The target is a DUF4404 family protein from a Verrucomicrobiota bacterium. Its binding site is a mostly helical surface where hydrophobic side chains lie among polar and charged ones, and the binder is a 117-residue nanobody. All structures and outcomes here come from a prediction model rather than measurement, so real binding may differ.

Target sequence: MRLSFIRELRQTMIQETIKQIESRIENSESLPPERRNELLGLLAKLQSETRELAKTHNDQAQSIVGFTQIATHEATRSQRDARLVKLASQGLRQSVEEFEASHPKLAQIVNTISTTLSNSGI

Starting nanobody: EVQLVESGGGLVQPGGSLRLSCAASGGTIRNSLMGWFRQAPGKEREFVAAILPGNGGTAYADSVKGRFTISADNSKNTAYLQMNSLKPEDTAVYYCAKASFRGRYDWGQGTLVTVSS

Structure prediction before any mutation:
């Protein structure tokens, strides 16, 4: 199996995960429309930034997208637990800590998503 | 397919200790939220503790804070719950859970903890 094929599959998985997150947000009844629109805009930026990161740091890009999915799930579940939302949001912010200097735009986008999800439904 | 196998439950006297294990297969815990929940007879299942094994972040229910410690060993793909200073109200079936990417938890079969004199 060629290395380029494996890399394409991994990037496709990242993009498919982001589409799943977007669908979850679009279908959420617990999010106000302003919050939904804000998150969807941030996810479009995240898609671009994680695509670029994945060229050199694919495992970390997958981790960032994975924690975004976890945080989104906890923030949008019908029986939300604030402790789990906080934990997931903390995990998301920590996933980009090593990139704060080298990828400040990515880190800012992720931290804004984390803050927006932590404040959802309150 | 994710499978979670709990172990370590049993009968213990008040004030005693137990350590629960949750071995995961079919998916890594490092990029997941892992949790312990419990269900006493006639009650709803309740949150006990959670960990993010990738960075060590933890959360606890108020009723167990300071007595229970959740941990993870990524090399063994296993989460743990150390339960100290056990009380009769801790008697329950304890379930391990792993967050799925479809927004639901995968659950283990449960392990019974009985705290009785």
């Amino acid at each position: 199996m060629r290395l380029s094929f494996i890399r394409e599959l991994r990037q496709t998985m990242i993009q498919e995960t982001i589409k799943q997150i977007e669908s979850r947000i679009e279908n959420s009844e617990s999010l106000p429309p302003e919050r939904r629109n804000e998150l969807l805009g941030l996810l479009a930026k995240l898609q671009s930034e994680t695509r670029e990161l994945a060229k050199t740091h694919n495992d970390q890009a997958q981790s960032i997208v994975g924690f975004t999915q976890i945080a989104t799930h906890e923030a949008t579940r019908s029986q939300r637990d604030a402790r789990l939302v906080k934990l997931a949001s903390q995990g998301l912010r920590q996933s980009v800590e090593e990139f704060e200097a080298s990828h400040p735009k990515l880190a800012q986008i992720v931290n804004t998503i984390s803050t927006t999800l932590s404040n959802s439904g309150i | 397919e994710v499978q979670l196998v709990e172990s370590g439950g049993g009968l213990v006297q008040p004030g005693g200790s137990l350590r629960l294990s949750c071995a995961a297969s079919g998916g890594t815990i490092r990029n997941s939220l892992m949790g312990w929940f419990r269900q006493a007879p006639g009650k709803e299942r309740e949150f006990v503790a959670a960990i993010l094994p990738g960075n060590g972040g933890t959360a606890y229910a108020d009723s167990v804070k300071g007595r229970f410690t959740i941990s993870a060993d990524n090399s063994k793909n296993t989460a743990y719950l150390q339960m100290n200073s056990l009380k009769p109200e801790d008697t329950a079936v304890y379930y391990c859970a792993k967050a799925s990417f479809r927004g639901r938890y995968d659950w283990g079969q449960g392990t019974l903890v009985t705290v009785s004199s």

At the outset, the binder's Leu33 in CDR1 rests against target Ile70, and framework Phe47 lies on target Arg83 and Leu84. In CDR2, Leu52 meets target Phe67 and Leu87, Ala59 also meets Leu87, and Asn55 hydrogen-bonds to target Gln94. In CDR3, the Gly103 backbone hydrogen-bonds to target His73, while Tyr105 bonds to target Glu74 and leans on Arg77. Each substitution is made in the working design, meaning the best one so far.

With A59K, affinity for the target will probably fall sharply. The small CDR2 alanine fits against target Leu87, whereas the lysine variant has no reliable bound pose. A long, charged side chain is plausibly a poor neighbour for that leucine. Ala59 stays.

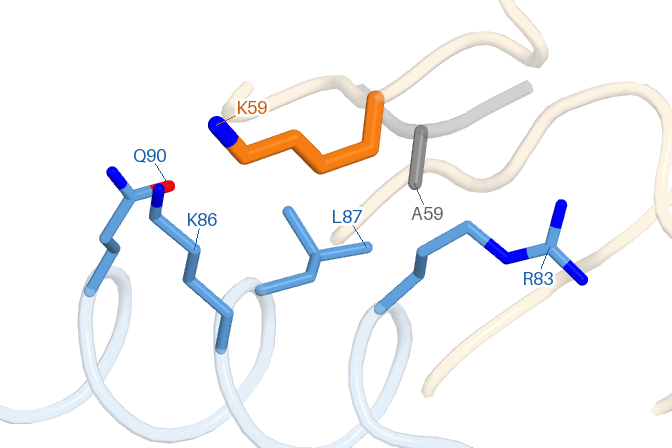
A59K is shown with the old side chain in gray, the new one in orange, and target Arg83, Lys86, Leu87 and Gln90 in blue. Each close-up shows one of several predicted models, with close polar atoms joined by dashes; only those that persist from model to model count as bonds in the text.

Next comes L52F, and predicted affinity is much worse. Binder Leu52 sits against target Phe67 and Leu87, but with phenylalanine the nanobody cannot be placed confidently. Both residues are hydrophobic, so the likely difficulty is the size and shape of the ring. Leucine is retained.

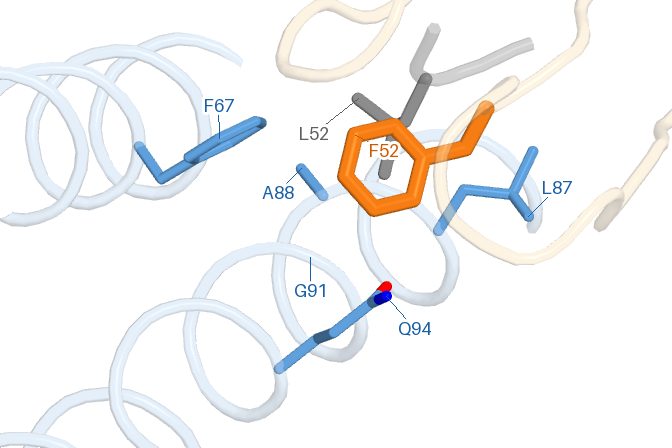
L52F is shown with target Phe67, Leu87, Ala88, Gly91 and Gln94.

The computed verdict on Y105T is much weaker binding. The CDR3 tyrosine reaches target Glu74 and Arg77, and replacing it leaves the pose uncertain. Threonine also has a hydroxyl, but it is probably too short to span the same distance, and it offers no ring for the arginine to lie against. Tyrosine remains.

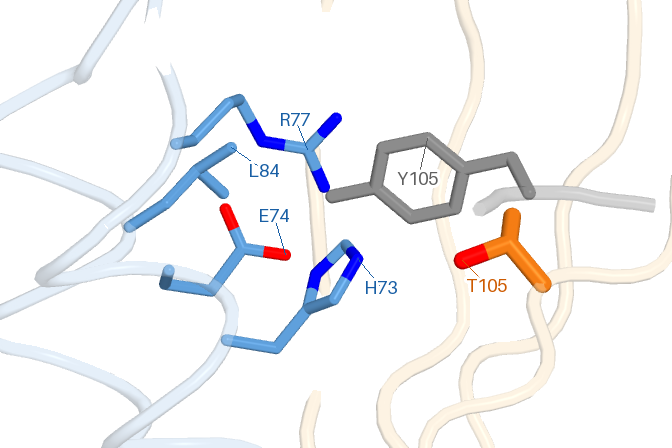
Y105T is shown with target His73, Glu74, Arg77 and Leu84.

With Y105H, affinity will probably stay about where it is. Histidine gives up the bond to target Glu74 but keeps contact with Arg77. In a shifted pose it also touches target Arg80, Asp81 and Leu84 and hydrogen-bonds to the Gln79 backbone, while binder Ala59 leaves target Leu87. A polar ring seems able to find other partners here, with gains roughly balancing losses. The working design is unchanged.

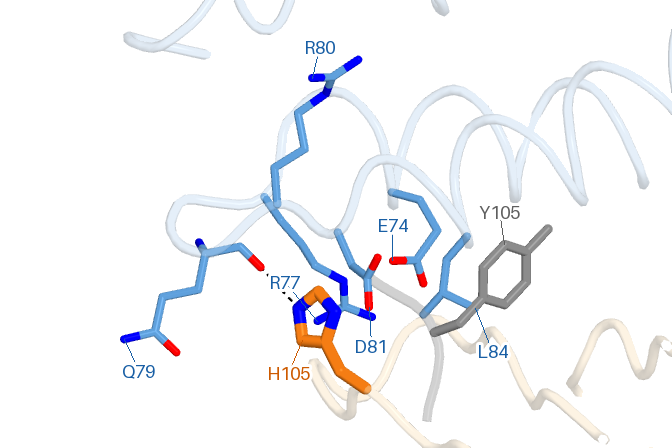
Y105H is shown with target Glu74, Arg77, Gln79, Arg80, Asp81 and Leu84, the old binder superimposed on the new pose.

The next design carries R30L, and predicted affinity worsens. Binder Arg30 in CDR1 has no consistent contact with the target, yet the leucine variant lacks a dependable pose. The contacts do not explain this result, and arginine is kept.

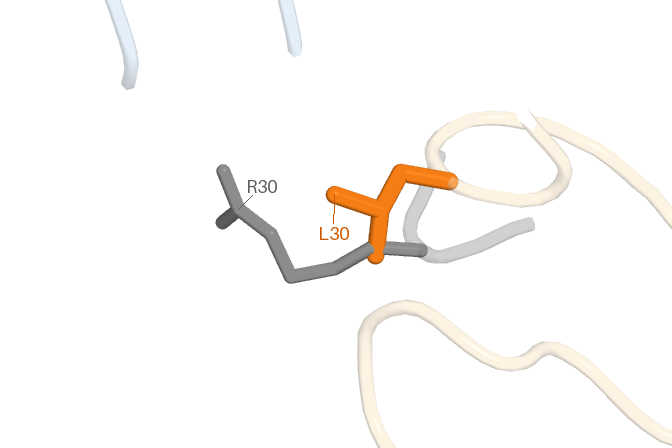
R30L is shown with no target residue near enough to draw.

For L33S, the modelled verdict is a large loss of binding. Binder Leu33 makes a hydrophobic contact with target Ile70, and with serine no convincing complex emerges. The short, polar replacement would presumably leave that isoleucine poorly covered. The substitution is dropped.

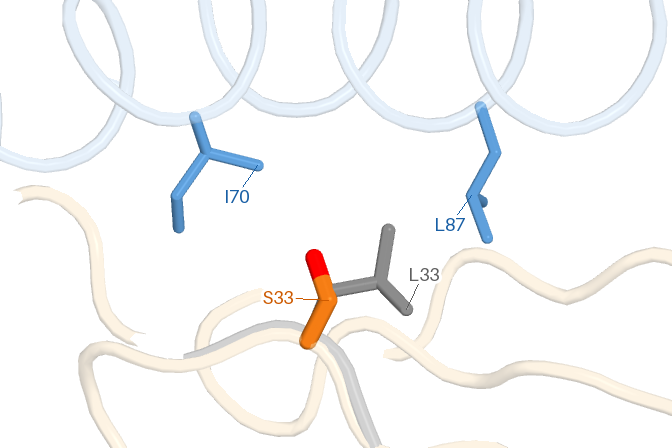
L33S is shown with target Ile70 and Leu87, the variant superimposed on the earlier pose.

With Y105F, affinity is expected to decrease. Phenylalanine keeps the ring but lacks the hydroxyl that bonds to target Glu74, and the pose becomes uncertain. Taken with threonine and histidine, this suggests that the position benefits from having both a ring and a hydrogen-bonding group. Tyr105 stays.

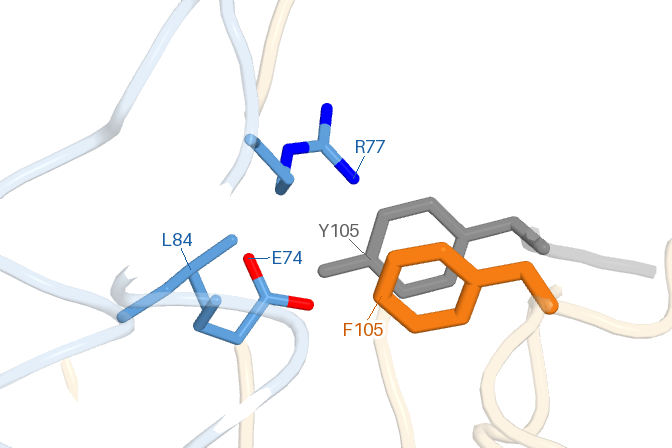
Y105F is shown with target Glu74, Arg77 and Leu84.

Next comes I51A, and predicted affinity improves. This CDR2 residue only grazes target Leu87, whether as isoleucine or alanine, so the changes lie elsewhere. The pose shifts, bringing CDR3 residues Ala99 and Phe101 against target Ile70 and Gly66 respectively, while binder Ala59 loses its contact with Leu87. Removing bulk may let the loops settle differently on the helical surface. The I51A variant becomes the working design.

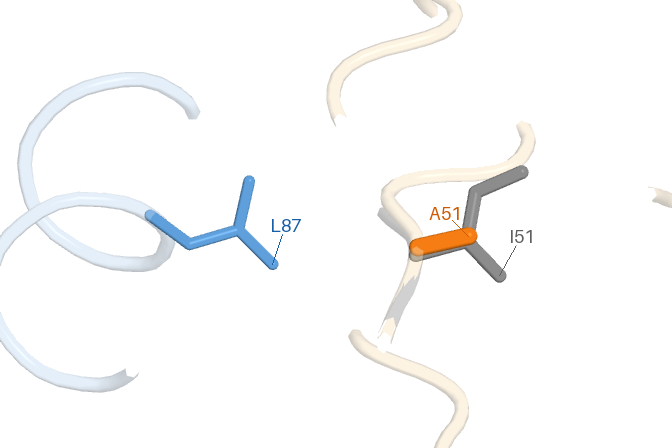
I51A is shown with target Leu87.

The computed verdict on F101P is far weaker binding. Binder Phe101 lies over target Gly66, and its backbone hydrogen-bonds to target Gln69. The proline variant has no trustworthy pose. Proline removes the aromatic ring, lacks a backbone NH and restricts the loop's shape, any of which could contribute. Phenylalanine is retained.

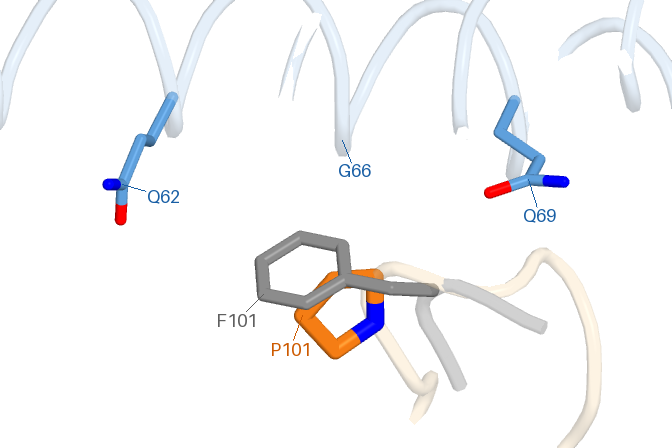
F101P is shown with target Gln62, Gly66 and Gln69.

With G57N, affinity will probably drop a long way. The CDR2 glycine only brushes target Leu87 and Gln90, whereas asparagine hydrogen-bonds to Gln90. The backbone of binder Gly103 also gains a bond to target Gln69, but binder Phe101 comes off target Gly66. Exposed polar groups already bond to water, so the new bonds may do little to repay the lost packing. The substitution is set aside.

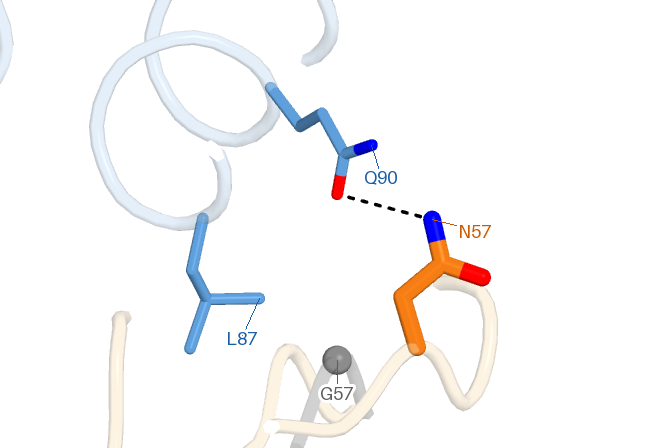
G57N is shown with target Leu87 and Gln90.

The next design carries R102L, and predicted affinity declines. The CDR3 arginine skims target Gln20 and Gln69, and leucine likewise only skims Met13, Thr17 and Gln69. Elsewhere, binder Asp62 gains a salt bridge to target Arg83, but binder Leu33, Phe101 and Gly103 lose their respective contacts with target Ile70, Gly66 and His73. The salt bridge apparently cannot make up for those losses along the helix. Arg102 remains.

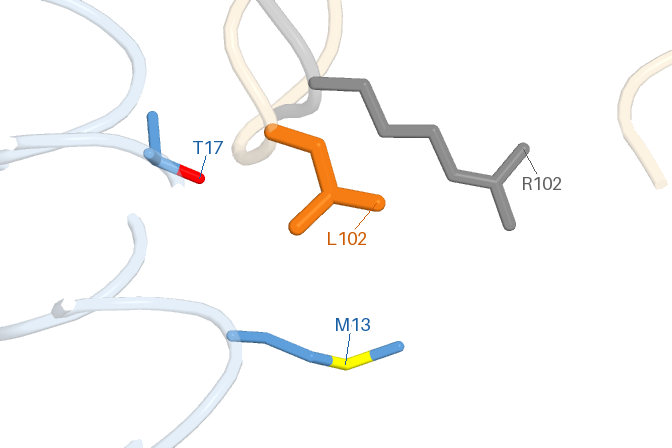
R102L is shown with target Met13 and Thr17, the old binder superimposed on the new pose.

For S100R, the modelled verdict is much poorer binding. Binder Ser100 makes only glancing contact with target Gln69, yet arginine leaves the complex without a settled pose. So slight a contact does not explain the loss, although a bulky, charged residue might disturb CDR3 itself. Serine stays.

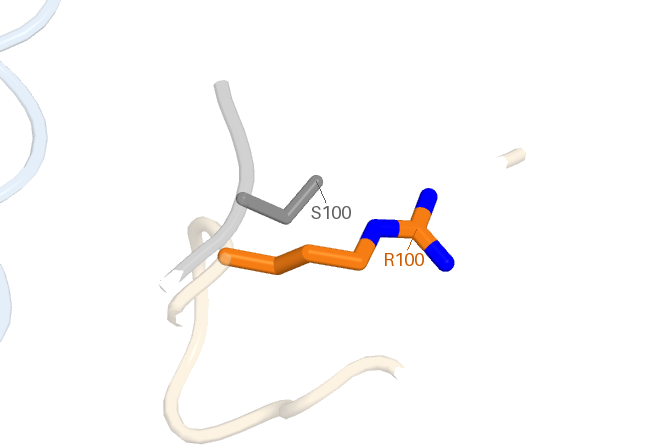
S100R is shown with no target residue close enough to include.

With G103N, affinity is expected to fall steeply. Binder Gly103 bonds to target His73 through its backbone. Asparagine still hydrogen-bonds to His73, and it adds both packing and a backbone bond to target Gln69, so the contacts do not account for the outcome. One possibility is that the loop favors a backbone shape that glycine adopts more easily. Glycine is kept.

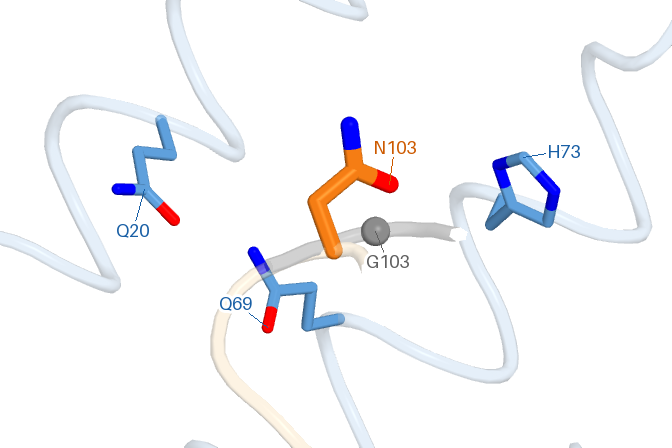
G103N is shown with target Gln20, Gln69 and His73.

Next comes Y105F, now in the design carrying I51A, and predicted affinity is much worse. Binder Tyr105 still bonds to target Glu74 in this background, and removing its hydroxyl again leaves no reliable pose. The repeat supports the inference that a ring alone is insufficient. Tyrosine is retained.

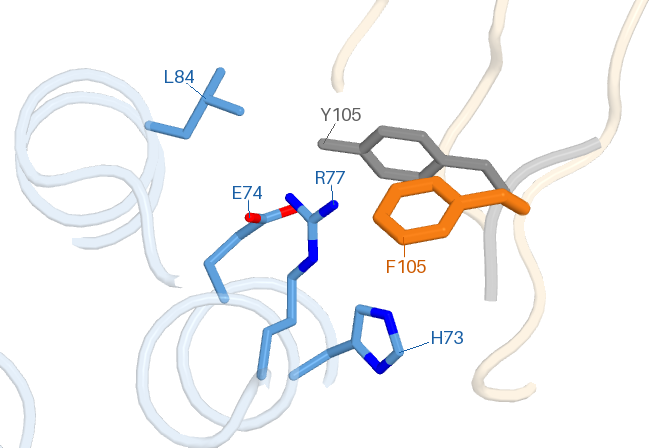
Y105F is shown with target His73, Glu74, Arg77 and Leu84, the variant superimposed on the earlier pose.

The computed verdict on A99M is stronger binding. Binder Ala99 touches target Ile70, and methionine keeps that contact while extending to target His73. Its flexible, largely nonpolar side chain probably fills space along the helix that alanine cannot reach. A99M joins I51A in the working design.

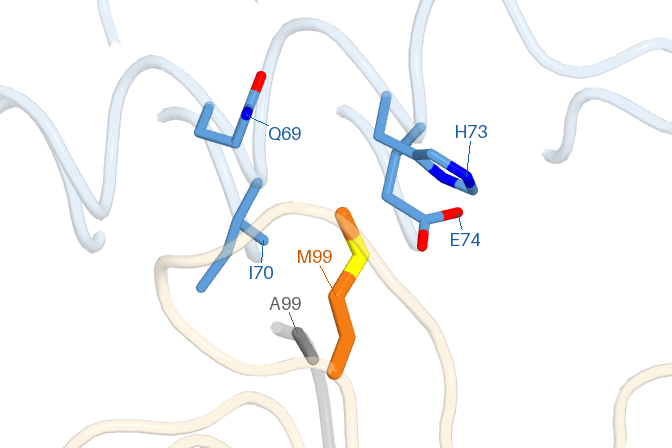
A99M is shown with target Gln69, Ile70, His73 and Glu74.

With R102S, affinity will probably hold about steady. Binder Arg102 has only marginal contact with target Gln20 and Gln69, while serine makes a backbone hydrogen bond to Gln69. The positive charge thus seems dispensable, and the earlier leucine result may reflect a preference for polar residues, though the backgrounds differ. The working design keeps arginine.

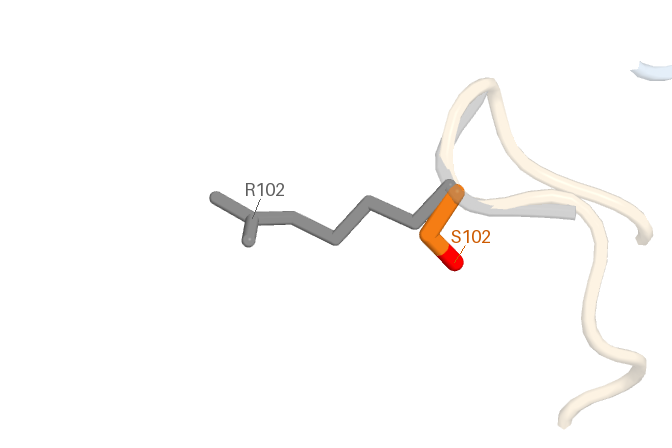
R102S is shown with no target residue within drawing distance.

The next design carries G57L, and predicted affinity improves. Where binder Gly57 scarcely reaches target Leu87, leucine rests against target Gln90. Binder Leu33 also gains contact with target Leu84, although binder Asn55 loses its hydrogen bond to target Gln94. Glutamine has nonpolar carbons as well as an amide, and covering them may be worth more than the bond asparagine offers in the earlier background. G57L is carried forward.

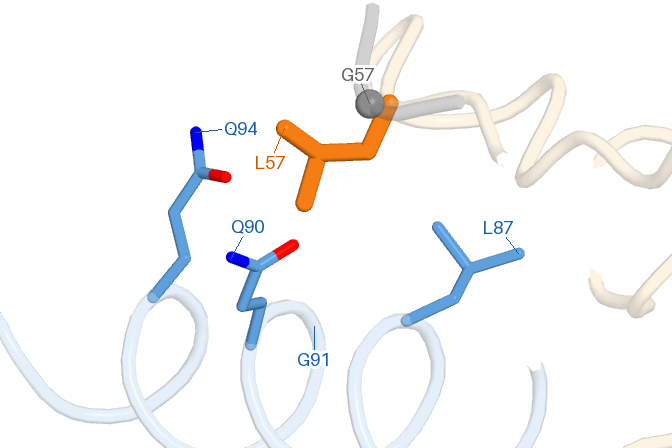
G57L is shown with target Leu87, Gln90, Gly91 and Gln94.

The best design overall is I51A/G57L/A99M, which has a confidently modelled interface and is predicted to bind far better than the starting nanobody.

Final sequence: EVQLVESGGGLVQPGGSLRLSCAASGGTIRNSLMGWFRQAPGKEREFVAAALPGNGLTAYADSVKGRFTISADNSKNTAYLQMNSLKPEDTAVYYCAKMSFRGRYDWGQGTLVTVSS

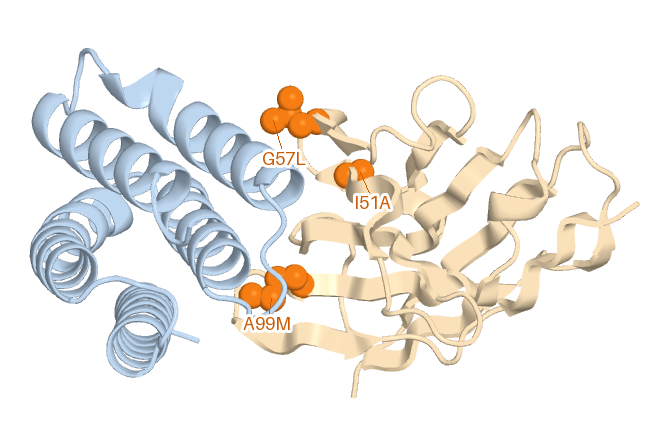
The whole final complex is shown with the target in pale blue, the binder in pale orange and the I51A/G57L/A99M side chains as orange spheres.

For this target, the predictions favor a binder that covers the helical surface with well-fitted nonpolar side chains. Binder Leu33 and Met99 cover target Ile70, with Leu33 also reaching Leu84 and Met99 reaching His73. The binder's Phe101 spreads across target Ser63, Gly66, Phe67 and Ile70. In CDR2, Leu52 and a small Ala59 meet target Leu87, while Leu57 and Asn55 lie against target Gln90 and Gln94. Framework Phe37 and Phe47 complete the cover over target Leu84, and alanine at binder position 51 appears to help indirectly, through the pose.

The predictions also favor keeping binder Arg30, Ser100 and Gly103, a polar residue at 102, and tyrosine or histidine at 105, although none is among the main contacts of the final model. They argue against lysine at 59, phenylalanine at 52, serine at 33 and proline at 101. They also give no support to adding asparagine at 57 or 103 for its hydrogen bonds: on this surface, the expected gains come with better packing.